Client: The target is methionine synthase from Bacillota: MIHAAGAAQAAFEVIKANMADKNMDTAGKGRIVLATVKGDIHDIGKNIVKTLLENYGYTVIDLGRDVGSQEIVEAAVRYSADIVGLSALMTTTLRSMEKTIALLHQNNVPAKIMVGGAVLTAEYAKTIGADYYARDAKAAVDIAKEIIG

The starting minibinder is: PSEEEKKMIKPLIKISGKIIDFLVDTQDELHDIYFHGEGVSEEEKEQLEEDMKELLGILEEVAKFNRAAQALQ

Predicted structure:
Amino acid sequence: MIHAAGAAQAAFEVIKANMADKNMDTAGKGRIVLATVKGDIHDIGKNIVKTLLENYGYTVIDLGRDVGSQEIVEAAVRYSADIVGLSALMTTTLRSMEKTIALLHQNNVPAKIMVGGAVLTAEYAKTIGADYYARDAKAAVDIAKEIIG
Amino acid sequence: PSEEEKKMIKPLIKISGKIIDFLVDTQDELHDIYFHGEGVSEEEKEQLEEDMKELLGILEEVAKFNRAAQALQ
Repeated sequence: MIHAAGAAQAAFEVIKANMADKNMDTAGKGRIVLATVKGDIHDIGKNIVKTLLENYGYTVIDLGRDVGSQEIVEAAVRYSADIVGLSALMTTTLRSMEKTIALLHQNNVPAKIMVGGAVLTAEYAKTIGADYYARDAKAAVDIAKEIIG
Repeated sequence: PSEEEKKMIKPLIKISGKIIDFLVDTQDELHDIYFHGEGVSEEEKEQLEEDMKELLGILEEVAKFNRAAQALQ
């Protein structure tokens, strides 16, 4: 009830008390590596995806931006990633994404490859060997639910 | 949590979830303007980037709240 302001305030305070970092991501549903590819410095879209995925209970290994292909492959193996999410936001860095996907395949990394970014299309994603194309942050969450649950 | 507190957790999850949806949609629109907008000046791009960073910070706090509320159920 809108007039139960005291109970709402108390519930809000209990929830705020439970927001300690120690409760986060130690036993998540699955592991997702996220990176903006080498040569690309734009990571706001990736950070929106990260925030949503964490909200849905996934463990996100965020490598940041301007991340080399070998580093992405090594993280996917090290953390036993279920998904590798790659972002490219400039046409000049699409080649870095393509190289990373090729290296993931070459190393037989079992993770599913999801790509996104302002300059990508579903057709191009298929051409370079990505398993999934995420048009926006909500699509990325839907894909994670499909792969992991 | 008390019985009164428990009764209010579910509505707060619902409300914060709607706020998350709004913030994500807003961020997606600003991001699209930044990369695809016609006639967007460099000054406007700088302002958009600042705005998107501020909204991301708000989104992170609301998402943390929503998840903490879910954990109490």

Every structure and outcome here is a computed prediction, with no experimental confirmation.

The first variant changes I to W at position 20, H to I at 36 and A to W at 69. Binder I20 grazes target L52 and N55, H36 rests on target A118 and hydrogen-bonds to its backbone, and A69 sits against target I15. Tell me whether it gains or loses predicted affinity.

Consultant: It loses a great deal of predicted affinity, and no reliable binding pose emerges. The tryptophans may crowd the interface, and isoleucine cannot make histidine's hydrogen bond, but no single edit can be blamed. The starting sequence remains the working design.

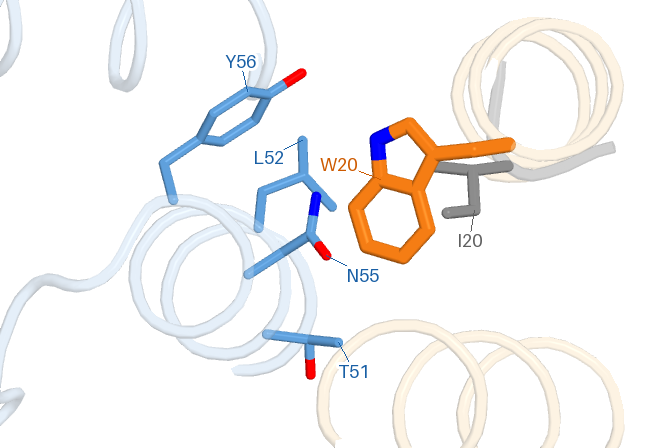
I to W at binder position 20, with the old side chain gray, the new one orange, and target T51, L52, N55 and Y56 blue. Only one of the repeated predictions is pictured each time, with dashes for its possible hydrogen bonds; the text counts only contacts that most of the models share.

Client: Binder F65, in the second helix, nestles among target F12, I15, K16 and M19. If F to V at position 65 were the only difference, would predicted binding remain the same?

Consultant: No, it is predicted to fall sharply, leaving the binder's placement uncertain. Valine is hydrophobic too, but probably too short to span the patch that the ring covers.

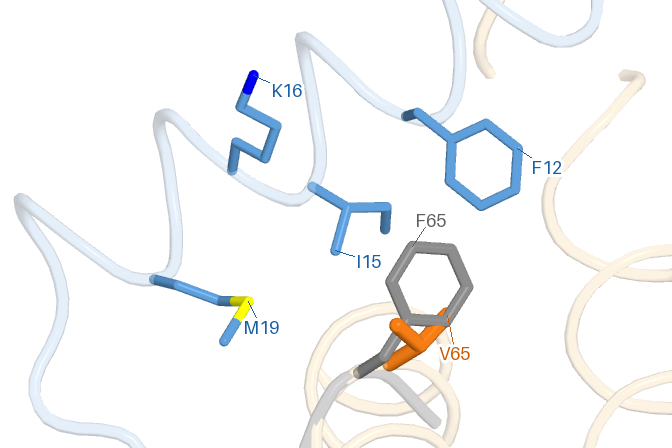
F to V at binder position 65, with target F12, I15, K16 and M19.

Client: The backbone of binder A63 hydrogen-bonds to target N55. Does A to Y at position 63 compromise recognition of the target?

Consultant: Yes, predicted recognition suffers badly, and there is no dependable pose. A backbone that approaches the target so closely likely leaves little room for a large ring.

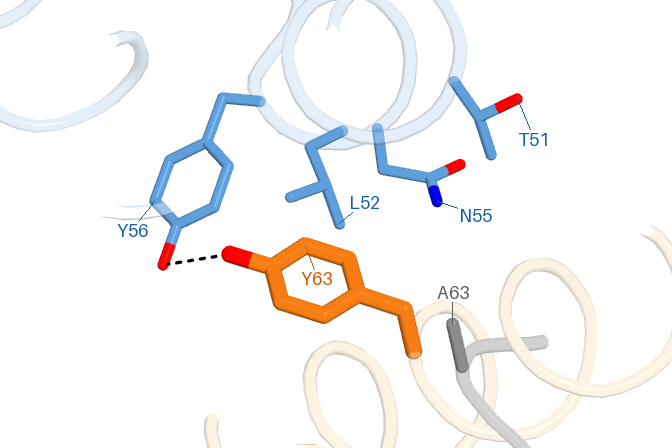
A to Y at binder position 63, with target T51, L52, N55 and Y56.

Client: Take E to R at position 4, I to R at 20 and L to F at 59. Binder E4 brushes target A7, I20 grazes target L52 and N55, and L59 leans on target T51. Does this variant gain or lose affinity?

Consultant: Neither; predicted affinity is about the same, so the working design stands. Binder R4 rests on target A7, R20 lies along target L52, N55 and Y56 and hydrogen-bonds to the last two, and F59 covers target I48, T51 and L52. However, binder L56 leaves target I48, and binder R67 loses its hydrogen bond to the backbone of target E54. The gains and losses may cancel.

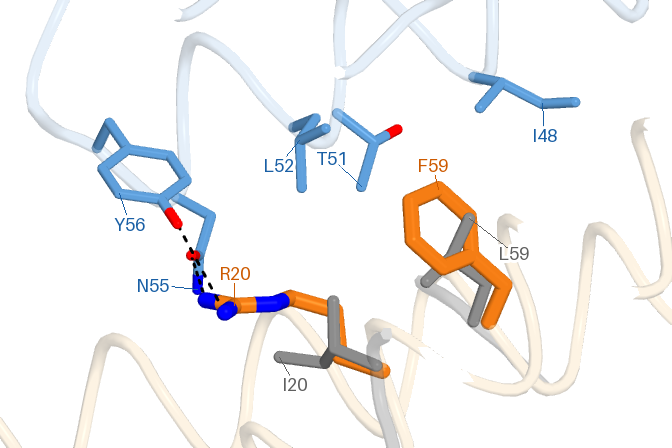
I to R at binder position 20 and L to F at 59, with target I48, T51, L52, N55 and Y56.

Client: Binder Q27, in the first helix, lies against target I48. With only Q to L at position 27, would binding stay the same?

Consultant: No, predicted binding rises greatly, and the edit enters the working design. Leucine keeps the contact with target I48, while binder H31 settles against target G45. A nonpolar side chain probably suits the greasy isoleucine better than an amide, which is costly to bury without hydrogen-bond partners.

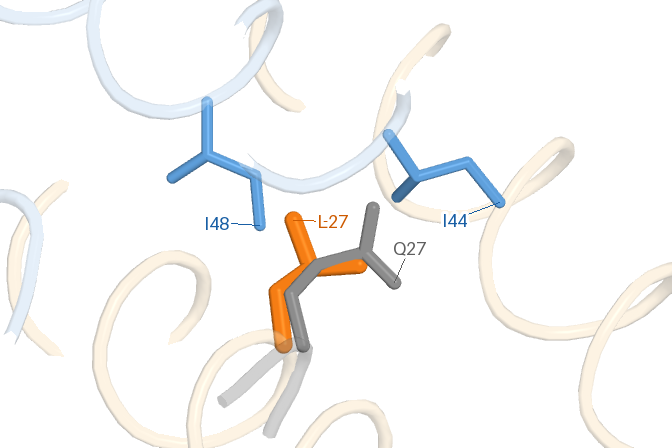
Q to L at binder position 27, with target I44 and I48.

Client: That leucine now sits on target I48. Does L to I at position 27 compromise recognition?

Consultant: Yes, predicted recognition weakens, so leucine stays. Isoleucine still meets target I48, but binder H31 leaves target G45, and binder H36 loses its hydrogen bond to target A118. Branching closer to the backbone may nudge this stretch of helix.

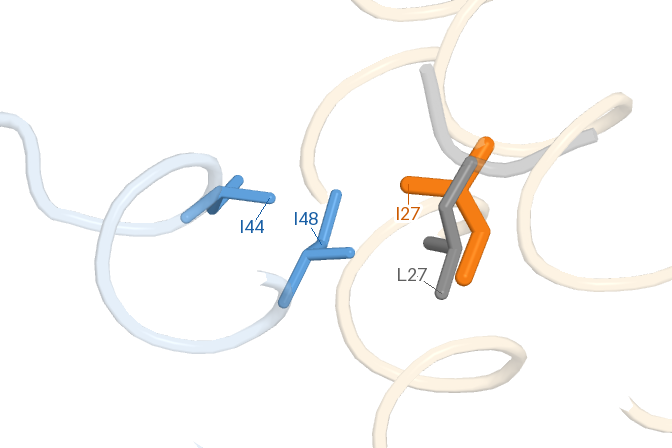
L to I at binder position 27, with target I44 and I48.

Client: Consider I to E at position 9, L to F at 12 and L to H at 72. Binder I9 skims target I15, L12 contacts target A11, F12 and I15, and L72 meets target V14, I15 and N18. Is affinity gained or lost?

Consultant: Much of the predicted affinity is lost. The pose shifts, binder positions 9 and 12 have no lasting contact, and H72 only brushes target K22. Binder E5 and M8 also come off the target. Together the edits seem to undo the hydrophobic cluster around target I15.

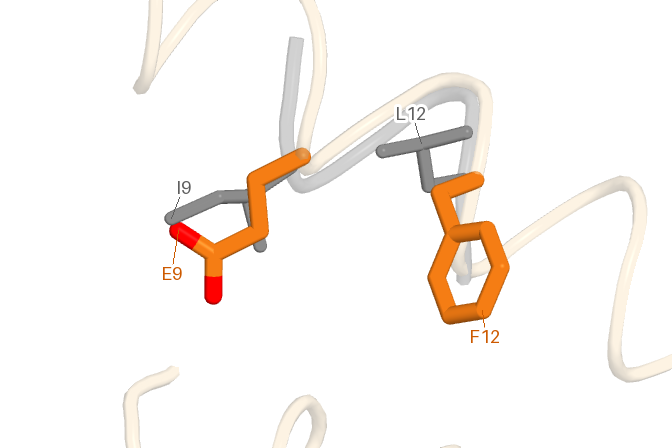
L to F at binder position 12 and I to E at 9, with the old binder laid onto the new pose.

Client: Binder D28 lies near target D136, another negative charge. If D to E at position 28 were the only change, would binding remain the same?

Consultant: No, it is predicted to increase, and E28 joins the working design. It rests against target D136 and hydrogen-bonds to the backbone of target A137. The charge is unchanged, so the likely benefit is the reach of one extra methylene.

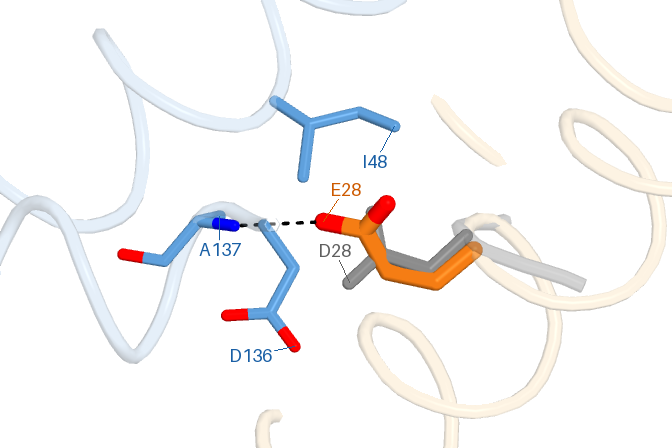
D to E at binder position 28, with target I48, D136 and A137.

Client: Now take L to I at position 12, D to W at 21 and L to I at 27. Binder L12 contacts target A11 and I15, D21 grazes target K138, and L27 sits on target I48. Is recognition compromised?

Consultant: No, predicted recognition improves, and all three edits carry forward. Binder I12 meets target F12 and I15, W21 lies on target L52 and K138, and I27 keeps target I48. Binder V24 and D25 lose their packing and salt bridge, respectively, with target K138, binder H31 leaves target G45, and binder E28 nears the charge of target D136. Tryptophan's broad face plausibly suits leucine and lysine's hydrocarbon stem, but no variant isolates it. Isoleucine at 27 is unfavorable alone in the earlier variant, so it may be a passenger.

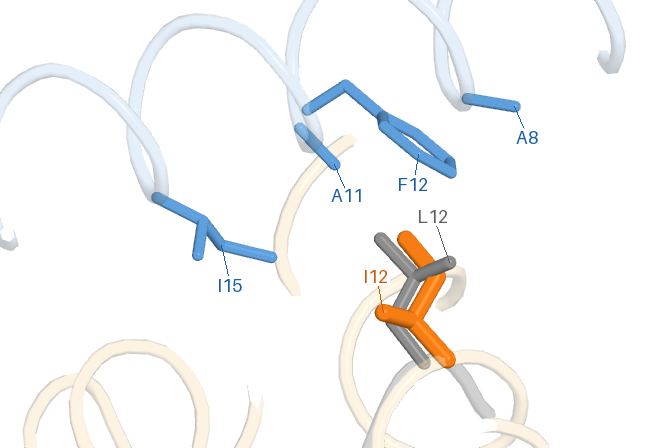
L to I at binder position 12, with target A8, A11, F12 and I15.

Client: This variant changes E to R at position 5, L to F at 59 and F to L at 65. Binder E5 rests on target A10 and A11, L59 on target T51, and F65 on target F12, I15 and M19. Tell me whether it gains or loses affinity.

Consultant: Predicted affinity drops steeply. Binder F59 again covers target I48, T51 and L52, but R5 finds no stable partner and L65 merely skims target I15. Binder M8 leaves target A7 and A8, and binder A68 loses its backbone hydrogen bond to target N18. Removing the ring at 65 is a reasonable suspect given the valine result, though the charge reversal at 5 may contribute.

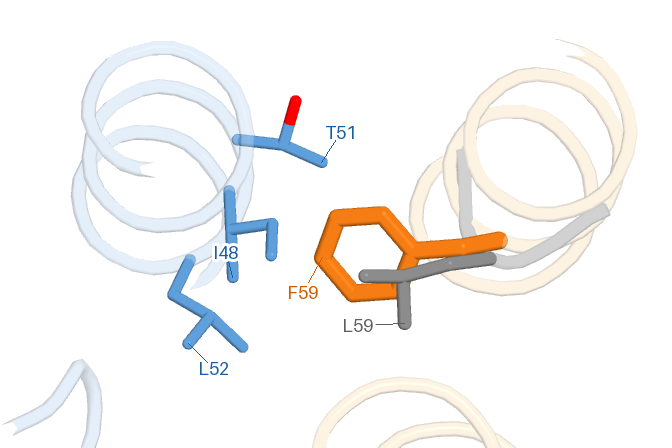
L to F at binder position 59, with target I48, T51 and L52.

Client: Binder L59 contacts target T51, A69 sits against target I15, and A71 brushes target N18 and M24. With L to Y at position 59, A to K at 69 and A to E at 71, would binding hold steady?

Consultant: No, predicted binding is far weaker, with no trustworthy pose to inspect. Lysine may be too long and polar beside target I15. Both variants that enlarge position 69 fare badly, but each carries other edits.

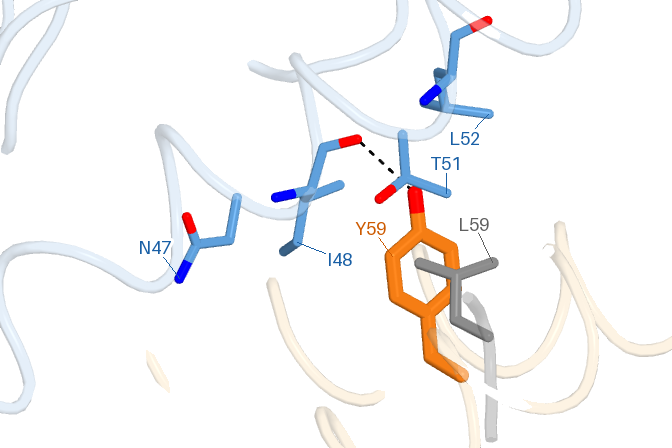
L to Y at binder position 59, with target N47, I48, T51 and L52.

Client: Binder E61 only just reaches target M19. Does E to L at position 61 compromise recognition?

Consultant: No, predicted recognition is essentially unaffected, and E61 stays. Leucine is just as marginal against target M19, although binder A63 gains packing on target N55 and binder K64 on target M19. The position is probably too peripheral to matter much.

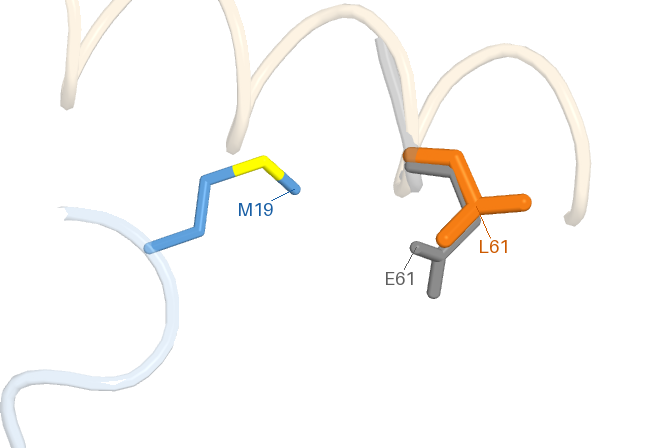
E to L at binder position 61, with target M19.

Client: Binder L59 leans on target T51. Does L to N at position 59 raise or lower affinity?

Consultant: It lowers predicted affinity. Asparagine hardly reaches target T51, and a new contact between binder A68 and target M24 does not make up for it. This spot seems to prefer nonpolar bulk.

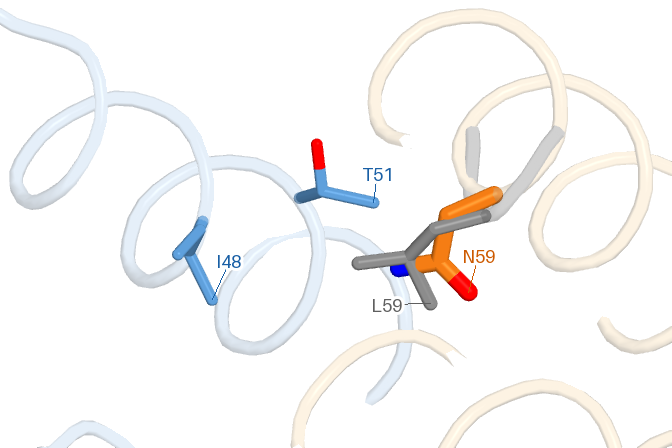
L to N at binder position 59, with target I48 and T51.

Client: Binder E28 touches target D136 despite their like charges and hydrogen-bonds to the backbone of target A137. With E to D at position 28 alone, would binding remain the same?

Consultant: No, it is expected to decrease greatly. Aspartate only grazes target I48, while binder E5 loses target A11 and binder F35 loses target A118. The reversal supports the idea that glutamate's length lets it reach the backbone.

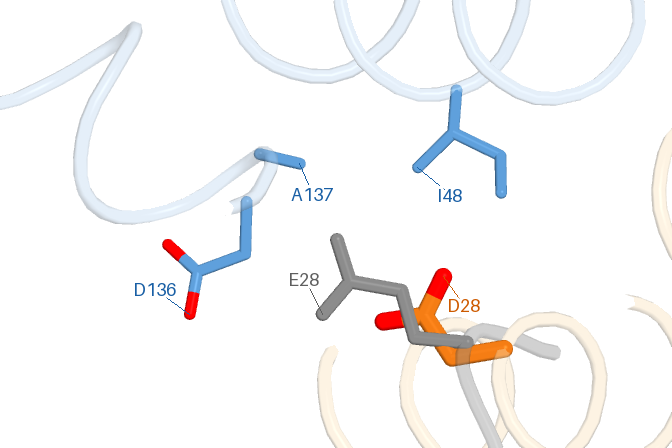
E to D at binder position 28, with target I48, D136 and A137.

Client: Return to binder E61, at the fringe of target M19. Does E to H at position 61 impair recognition?

Consultant: No, predicted recognition is about the same, and the edit is not kept. Histidine does lie against target M19, but added contact at this edge apparently brings little.

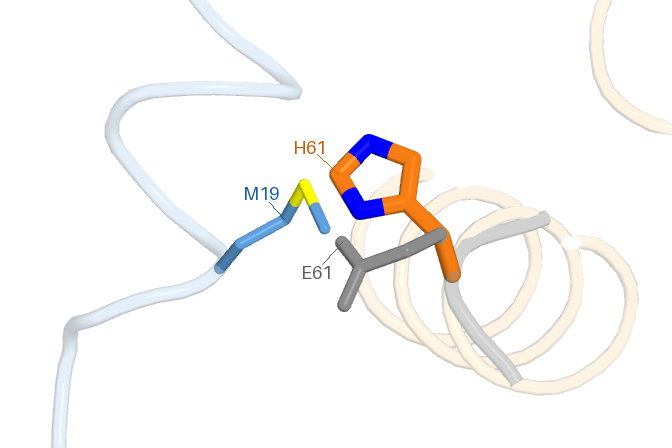
E to H at binder position 61, with target M19.

Client: Binder I9 lightly touches target A11 and I15. Does I to L at position 9 gain or lose affinity?

Consultant: Neither; computed affinity is roughly unchanged, so I9 stays. Leucine sits more firmly on target I15, but these similar side chains seem interchangeable here.

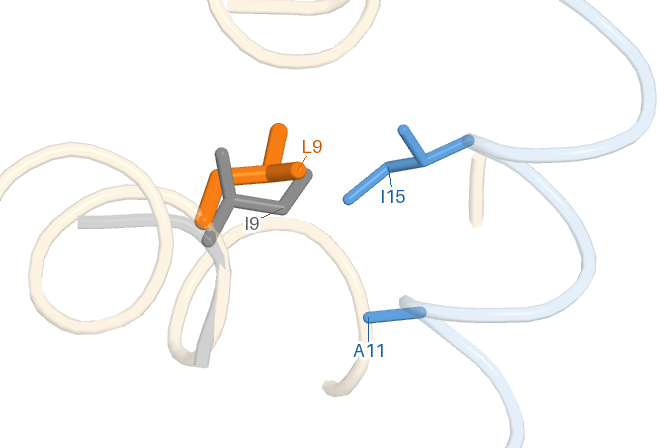
I to L at binder position 9, with target A11 and I15.

Client: Consider E to V at position 5, I to D at 20 and A to N at 63. Binder E5 rests on target A10 and A11, I20 grazes target L52 and N55, and the A63 backbone hydrogen-bonds to target N55. Would binding stay the same?

Consultant: No, predicted binding falls heavily, and the pose is unresolved. Asparagine may crowd position 63, as suspected for tyrosine, and aspartate may bury a charge beside target L52. Their effects cannot be separated from that of the valine.

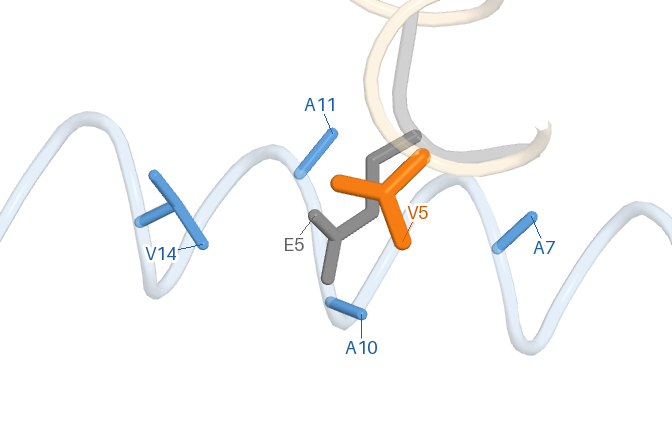
E to V at binder position 5, with target A7, A10, A11 and V14.

Client: Which design is best overall?

Consultant: The working design, carrying I12, W21, I27 and E28, is predicted to bind far better than the start. Its sequence is: PSEEEKKMIKPIIKISGKIIWFLVDTIEELHDIYFHGEGVSEEEKEQLEEDMKELLGILEEVAKFNRAAQALQ

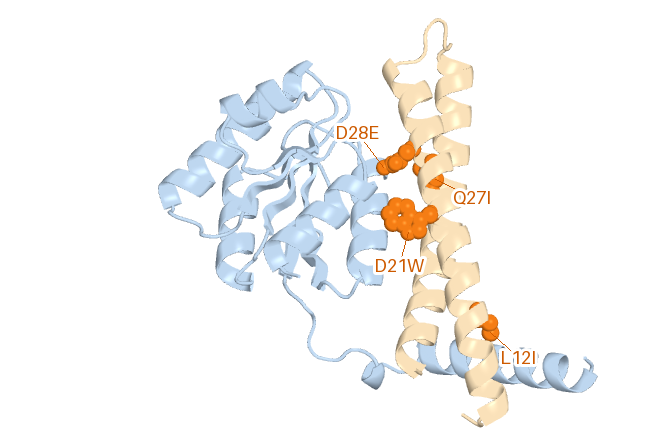
The final complex, with the target pale blue, the binder pale orange and side chains that differ from the start as orange spheres.

Client: What does this target want from a binder?

Consultant: The predictions favor two helices covering two largely hydrophobic patches. Around target F12, I15 and M19, they favor the ring of binder F65, supported by aliphatic residues at 9, 12 and 72. Around target I48, T51 and L52, they favor nonpolar side chains at binder 27 and 59, with leucine ahead of isoleucine at 27 when compared directly. Tryptophan at 21 may extend that cover.

Among polar contacts, they favor glutamate at binder 28, long enough to reach the backbone of target A137, and a small alanine at 63 beside target N55. Alanine probably suits 69 too, though that evidence comes from combined edits. Binder position 61 tolerates change without benefit.

They argue against shortening 28 or 65, putting an amide at 27 or 59, and adding bulk at 63. Extra contacts alone do not guarantee better predicted binding.